# Side Chains at a Helical Interface: A Minibinder Against a Phage Coil Containing Protein

The target is the coil containing protein from an unclassified member of the Caudoviricetes; the sequence shown may be one domain of it.

Target sequence: MKVTAITKKHQKNVNAFVAWNAKYDALVDQDKEETRAGENAYAKALDYWCELPKREQANIAKQIPNVKGCY

Starting binder sequence: SSLLEELRRLVEAMKDDPGAANLLEFLQMLIQDVEKFARGDPSVSKGKVRRGLFEMEVYTERFIRRTSDEEDKKKAEEILEKVKELKRMVS

Computed backbone of the complex, before any changes:
């Protein structure tokens, strides 16, 4: 899934978050979130999430609603 | 007193710290889910609780590594200990 950043300077971090969150979600679907791969995917997604300003975080949650309350 | 009461006290102790605001928001949502699960609310599955506890553990470990405030670090280490205990109970 692609999410367009509000400000182009954030697009790289938005893309990275979306990719790591998608990888984490796929591992959750396999009941593998508590493996090393799952922990790493969540931690990476969280790192990119935390580098984004609140407006970009809200924009992502608007387009990927299931991230709400997970980061 | 329960683990949840201890977690609520830690939330209250950190509530005015803007550096902890995101951590506490996530923790408060987790506390609500654990309470709903414990009382048999069907809207919260065991799987959702286990996933939330795992995510809270990773989140809290990250906070501990990154905070420069020794008081926040100590409180977050207590949060982490309680989350790990809850994980064992919900296994």
């Amino acid at each position: 899934m692609k999410v367009t950043a509000i400000t182009k300077k954030h697009q790289k971090n938005v893309n990275a978050f979306v990719a790591w969150n998608a990888k984490y979600d796929a591992l959750v679907d396999q009941d593998k979130e508590e493996t090393r791969a799952g922990e790493n995917a969540y931690a990476k997604a969280l790192d990119y999430w935390c580098e984004l300003p609140k407006r970009e975080q809200a924009n992502i949650a608007k387009q990927i609603p299931n991230v709400k309350g997970c980061y | 007193s329960s683990l949840l009461e201890e977690l609520r006290r830690l939330v209250e102790a950190m509530k005015d710290d803007p550096g902890a605001a995101n951590l506490l928001e996530f923790l408060q949502m987790l506390i609500q889910d654990v309470e709903k699960f414990a009382r048999g609310d069907p809207s919260v599955s065991k799987g959702k609780v286990r996933r939330g506890l795992f995510e809270m553990e990773v989140y809290t470990e990250r906070f501990i590594r990154r905070t420069s405030d020794e008081e926040d670090k100590k409180k977050a280490e207590e949060i982490l200990e309680k989350v790990k205990e809850l994980k064992r109970m919900v296994s």

No laboratory measurements were used here: the structures and the binding outcomes alike are computational predictions.

## The middle of helix 3, facing Y24, Y42 and the acidic loop

The starting design was the first incumbent, and the first design made from it carried E55->Y + K87->T. It scored far below the incumbent, a large predicted loss. In the incumbent, the binder's E55, midway along helix 3, hydrogen-bonded to the target's Y24 and packed against Y24 and Y42. K87, on helix 4, formed a salt bridge with the target's E34. The variant could not be placed reliably, so it offered no new contacts to read. Both substitutions removed a charge, and the K87 change also removed the positive partner of E34, which may have contributed. The pair does not show which change mattered more. The starting design remained the incumbent.

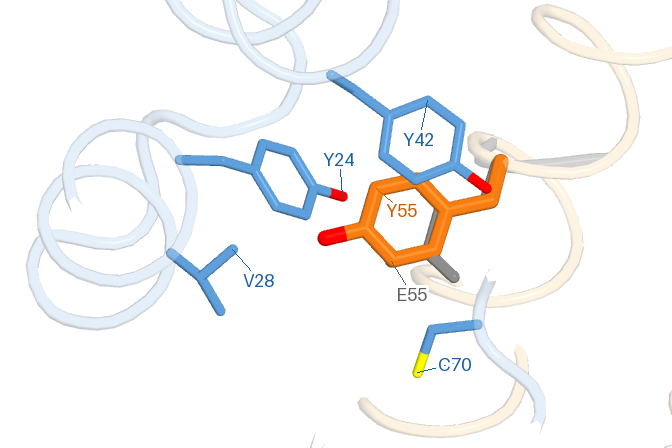
Close-up of E55->Y, with the variant laid onto the earlier design's pose: old side chain gray, new one orange, and target residues Y24, V28, Y42 and C70 blue. Dashes in these pictures mark polar contacts in a single prediction; the discussion ignores those that don't recur across predictions.

Next came V49->I + V58->R, also on helix 3. This design was predicted to bind more weakly than the incumbent. Position 49 had no steady contact with the target before or after. At position 58, valine had packed against the target's Y42 and A43; arginine packed against E39 and Y42 instead. An arginine near a glutamate sounds favorable, yet no salt bridge was modelled. Elsewhere, the bridge from the binder's K87 to the target's E34 disappeared, which probably counted against the design. So did a close approach of two like charges, the binder's E61 and the target's E39. The incumbent was kept.

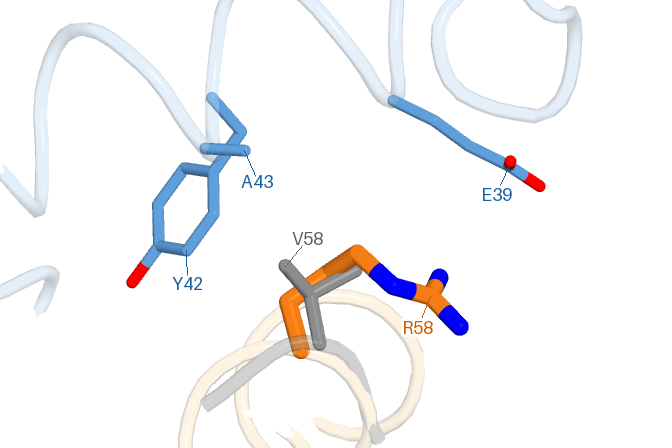
Close-up of V58->R, with target residues E39, Y42 and A43.

The third design paired R50->L + F54->W. A large predicted loss followed. In the incumbent, R50 made only marginal contact with the target's E34, while F54 lay against E33, E34 and E39. No trustworthy pose came back for the variant, so the fate of those contacts is unknown. One plausible factor is that leucine took a positive charge away from an acidic stretch of the target. Tryptophan is also bulkier than phenylalanine, and the two effects cannot be separated here. The incumbent did not change.

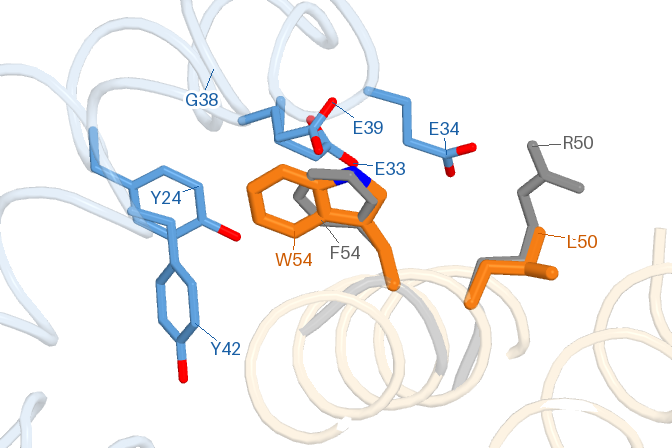
Close-up of F54->W and R50->L, with the variant laid onto the earlier design's pose and target residues Y24, E33, E34, G38, E39 and Y42.

R51->P + F54->R was then tried, and it too scored far below the incumbent. R51 had formed a salt bridge with the target's D25 and packed against V28. F54 had kept its place beside E33, E34 and E39. Again the modelling gave no dependable arrangement. Proline is well known to disrupt helices, and position 51 lies within helix 3, so the binder's own fold may have suffered. That leaves the effect of arginine at position 54 unresolved, even with acidic residues nearby. The starting design stayed in place.

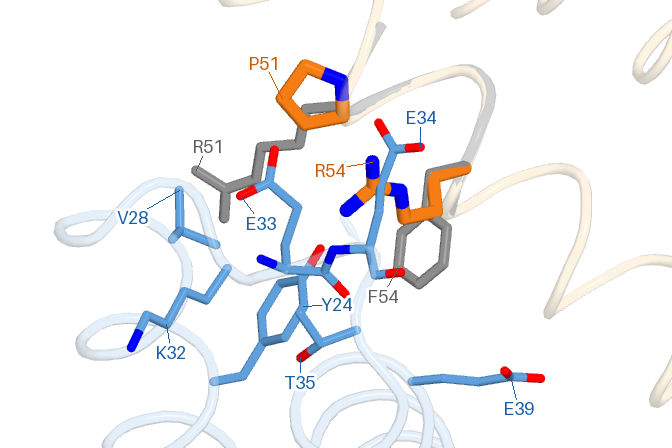
Close-up of F54->R and R51->P, with the variant laid onto the earlier design's pose and target residues Y24, V28, K32, E33, E34, T35 and E39.

## The Y42 contact and the lysine on helix 4

V58->A was tested alone. It was predicted to bind more weakly than the incumbent. Valine had touched both Y42 and A43 of the target; alanine kept only Y42. The smaller side chain offers less nonpolar surface, a reasonable explanation for part of the loss. The K87 bridge to the target's E34 was missing as well, while the binder's F26 gained packing against Y71 and the close pair of like charges, E61 and the target's E39, was gone. Those two changes did not make up the difference. The incumbent held.

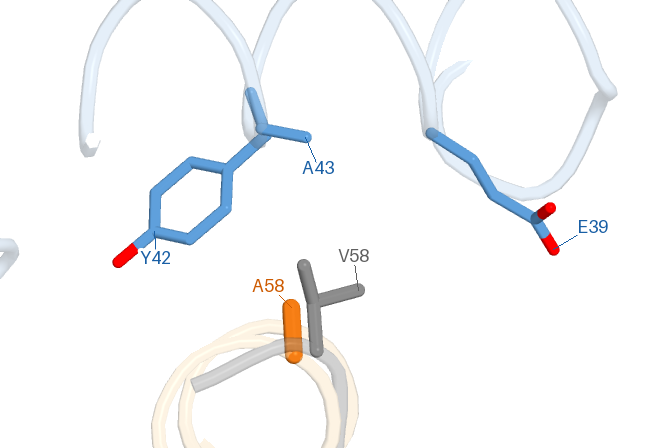
Close-up of V58->A, with target residues E39, Y42 and A43.

The next substitution, K87->Q, was also made alone, and it brought a large predicted loss. Lysine 87 was the binder's partner for the target's E34. Glutamine is polar but uncharged, so it cannot form a salt bridge, and the model found no confident placement for the variant. The likely lesson is that the positive charge itself mattered at this position, beyond simple polarity. The incumbent was again retained.

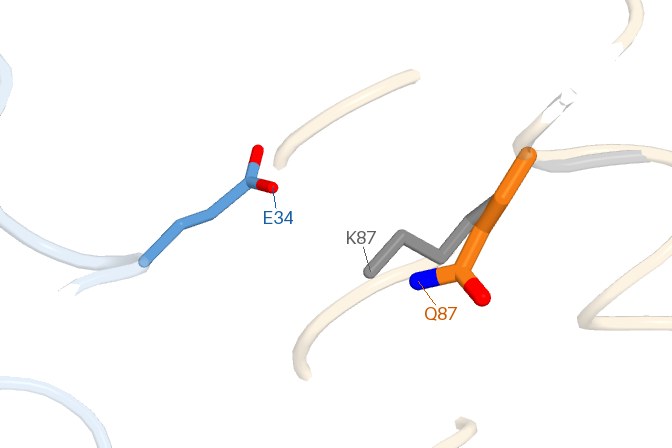
Close-up of K87->Q, with the variant laid onto the earlier design's pose and target residue E34.

## The early part of helix 3, beside V28 and D31

G47->K + V58->M changed two positions on helix 3. The design scored far above the incumbent, a large predicted gain, and became the new incumbent. Glycine 47 had made no steady contact with the target. Lysine there formed a salt bridge with the target's D31 and hydrogen-bonded to the backbone of V28. At position 58, methionine packed against E39 and Y42, where valine had packed against Y42 and A43. The new opposite-charge pair at position 47 is an attractive explanation, and methionine's longer nonpolar side chain may have helped too. Because the substitutions arrived together, neither can claim the gain alone.

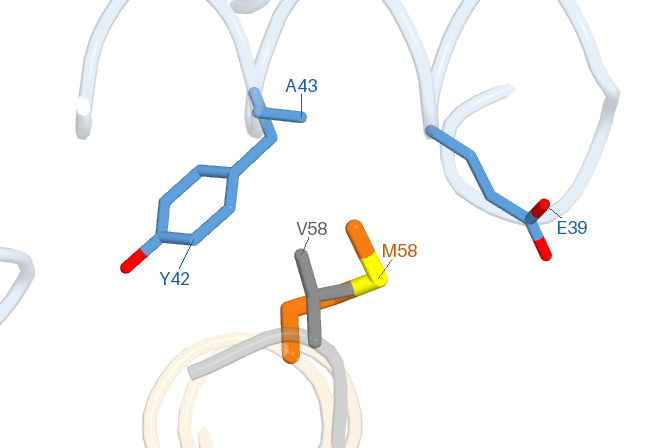
Close-up of V58->M, with target residues E39, Y42 and A43.

With K47 and M58 in place, R51->V was made alone. It gave a predicted gain and was carried forward. Arginine 51 had bridged to the target's D25 and packed against V28. Valine gave up that bridge but packed against V28 and E33. At the same time, the neighboring R50 on the binder gained salt bridges with the target's D31 and E33. A plausible reading is that a nonpolar side chain suits V28, while the charges gained at R50 offset the one lost at position 51.

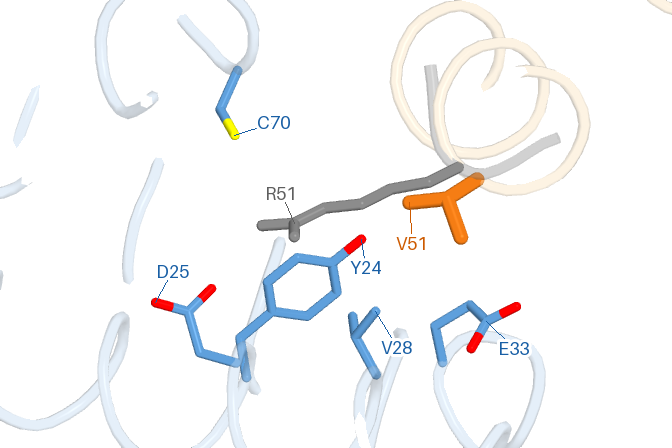
Close-up of R51->V, with target residues Y24, D25, V28, E33 and C70.

## Helix 2 at the target's C-terminal end, and its neighbors on helix 3

Attention moved to helix 2 with F26->E, which was predicted to bind more weakly than the incumbent. F26 had only light contact with the target's Y42 and C70. Glutamate also made only light contact, this time with K68, G69, C70 and Y71. Meanwhile the binder's Y59 lost its packing against Y71. Swapping an aromatic side chain for a charged one probably suited this partly nonpolar surface poorly, even with K68 nearby. The substitution was not kept.

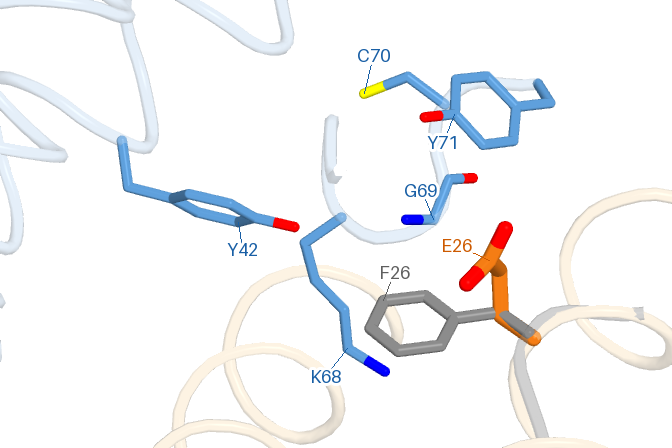
Close-up of F26->E, with target residues Y42, K68, G69, C70 and Y71.

E55->F returned to the middle of helix 3, this time as a single substitution. The result was a large predicted loss. The incumbent's E55 still hydrogen-bonded to the target's Y24 and packed against Y24 and Y42. Phenylalanine could in principle stack against tyrosines, but it cannot form that hydrogen bond, and no reliable pose emerged. Loss of the polar contact is the simplest inference. E55 stayed.

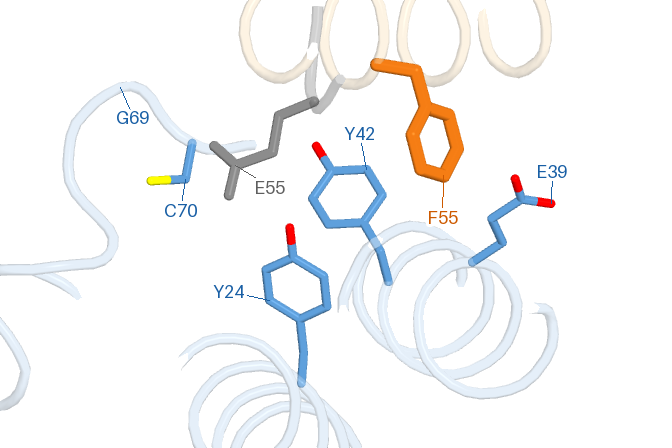
Close-up of E55->F, with target residues Y24, E39, Y42, G69 and C70.

The next design joined the two regions with F26->A + F54->Y. It scored far below the incumbent. F26 was still a light contact with Y42 and C70, whereas F54 now packed against the target's Y24, E33, E34 and E39. The variant had no dependable pose. Alanine removes most of the nonpolar surface at position 26, and tyrosine adds a polar hydroxyl at position 54; either could have hurt, and this design cannot say which. Neither substitution was carried forward.

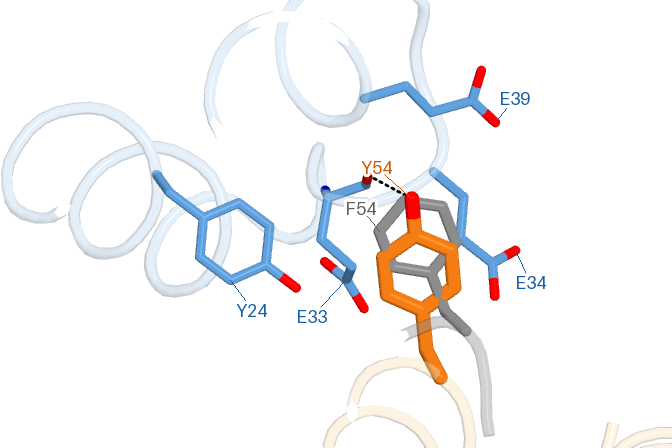
Close-up of F54->Y, with target residues Y24, E33, E34 and E39.

## The V28 contact and the acidic loop

V51->N altered the valine introduced earlier. A large predicted loss resulted. V51 had packed against the target's V28 and E33, and the model could not settle on a placement once asparagine replaced it. Asparagine has neither valine's nonpolar surface nor the charge of the original arginine, so it may have served neither V28 nor the acidic residues nearby. The incumbent kept its valine.

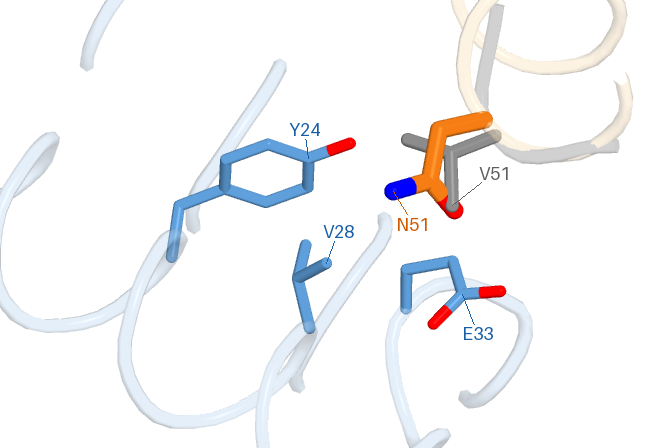
Close-up of V51->N, with the variant laid onto the earlier design's pose and target residues Y24, V28 and E33.

R50->I, tested alone, was likewise predicted to bind much more weakly. In the incumbent, R50 bridged to the target's D31 and E33. Isoleucine has no charge to offer either of them, and the variant's pose was not trustworthy. Losing a positive charge opposite two acids is a sufficient, though unproven, explanation. R50 remained.

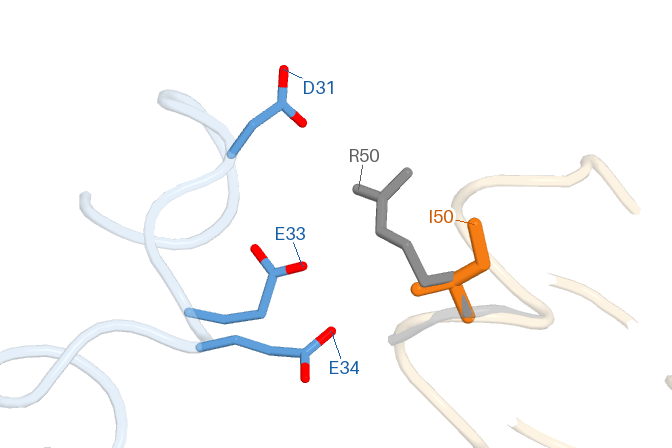
Close-up of R50->I, with the variant laid onto the earlier design's pose and target residues D31, E33 and E34.

F26->L + F54->Y paired a leucine on helix 2 with the tyrosine already seen at position 54. This design, too, fell far below the incumbent. Leucine keeps position 26 nonpolar, though not aromatic. No confident arrangement was found, so the contacts do not explain the result. Tyrosine 54 was common to this design and the earlier alanine pairing, which makes it a suspect, but it was never tested alone. Both phenylalanines were retained.

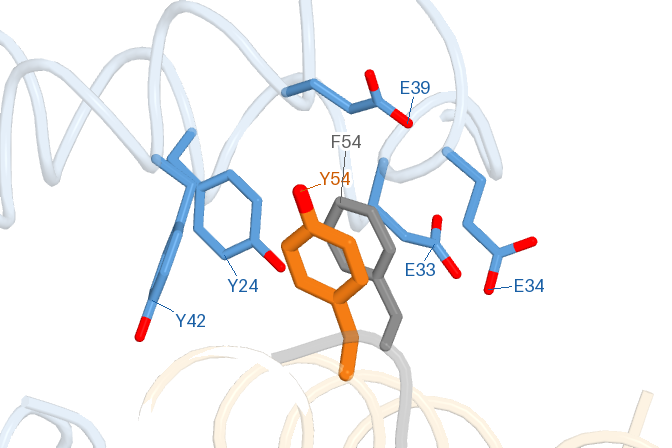
Close-up of F54->Y, with target residues Y24, E33, E34, E39 and Y42.

## The K54 contact, and E55 once more

N22->D + K82->R changed one residue on helix 2 and one on helix 4. The design was predicted to bind more tightly and became the new incumbent. N22 had hydrogen-bonded to the target's K54; aspartate formed a salt bridge with that same lysine. Position 82 had no steady target contact before or after. F26 also gained packing against Y71. Pairing a negative charge with K54 is the likeliest source of the gain, although the K82 change was never separated from it.

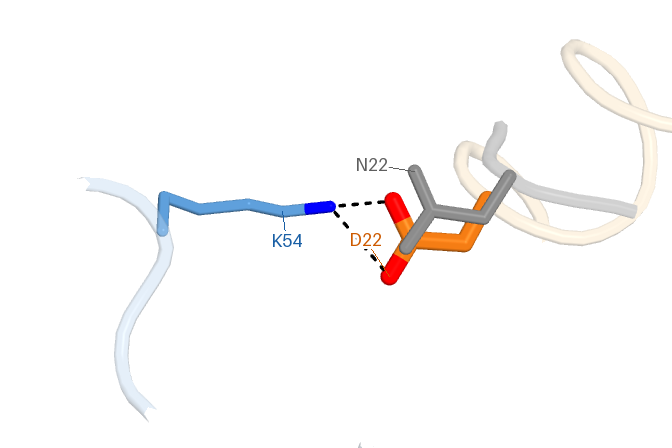
Close-up of N22->D, with target residue K54.

Last came E55->M, made alone. It scored far below the incumbent. E55 had hydrogen-bonded to the target's Y24 and packed against Y24, Y42 and C70. Methionine is nonpolar and flexible, but it cannot replace the hydrogen bond, and the modelled pose was unreliable. The inference matches the one drawn for phenylalanine: this spot appears to need a polar, charged side chain. The substitution was dropped.

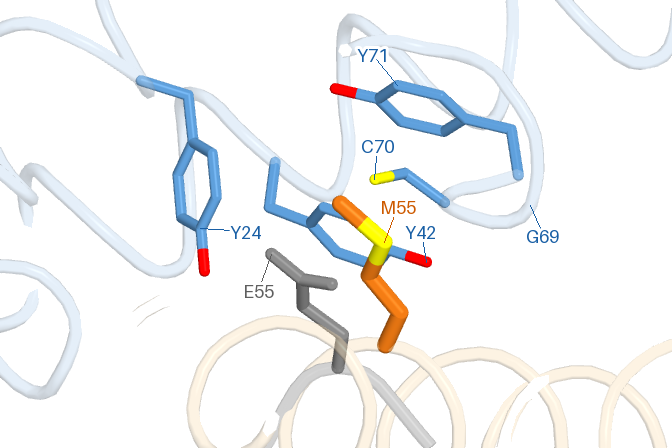
Close-up of E55->M, with target residues Y24, Y42, G69, C70 and Y71.

The overall best was therefore the design with N22->D, G47->K, R51->V, V58->M and K82->R, which scored far above the starting design.

Final binder sequence: SSLLEELRRLVEAMKDDPGAADLLEFLQMLIQDVEKFARGDPSVSKKKVRVGLFEMEMYTERFIRRTSDEEDKKKAEEILERVKELKRMVS

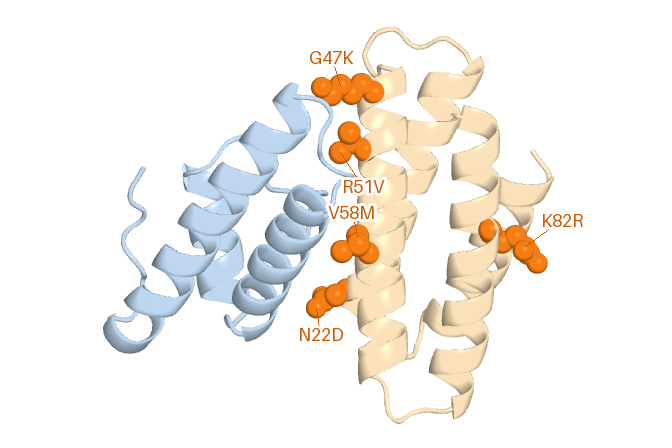
The whole final complex, with the target in pale blue, the binder in pale orange, and the side chains that differ from the start as orange spheres.

## What this target wants from a binder

The predictions favor a helix 3 that sets positive charge against the target's acidic loop and nonpolar surface against V28 and Y42. R50 faces D31 and E33, and its replacement by isoleucine alone brought a large predicted loss. K47 reaches D31, but its benefit was seen only alongside M58. From helix 4, K87 answers E34, and even glutamine was a poor substitute.

Position 51 favors valine over arginine, and asparagine did badly. At position 58, alanine alone was worse than valine, arginine was worse in a pair, and methionine succeeded in a pair, so a longer nonpolar side chain is a sensible but unisolated choice. Position 55 favors glutamate beside Y24: phenylalanine and methionine each failed alone, and tyrosine failed in a pair.

Phenylalanine is the safest choice at position 54, though every alternative there was tested with a second change. At position 26, glutamate was worse on its own; the alanine and leucine results are clouded by the partner substitution. On helix 2, a negative charge at position 22 suits K54, with slight doubt because K82->R came along.

Above all, the predictions advise against removing charges that already have an opposite partner, against placing proline within helix 3, and against assuming that a greasier side chain will improve a contact that depends on a hydrogen bond.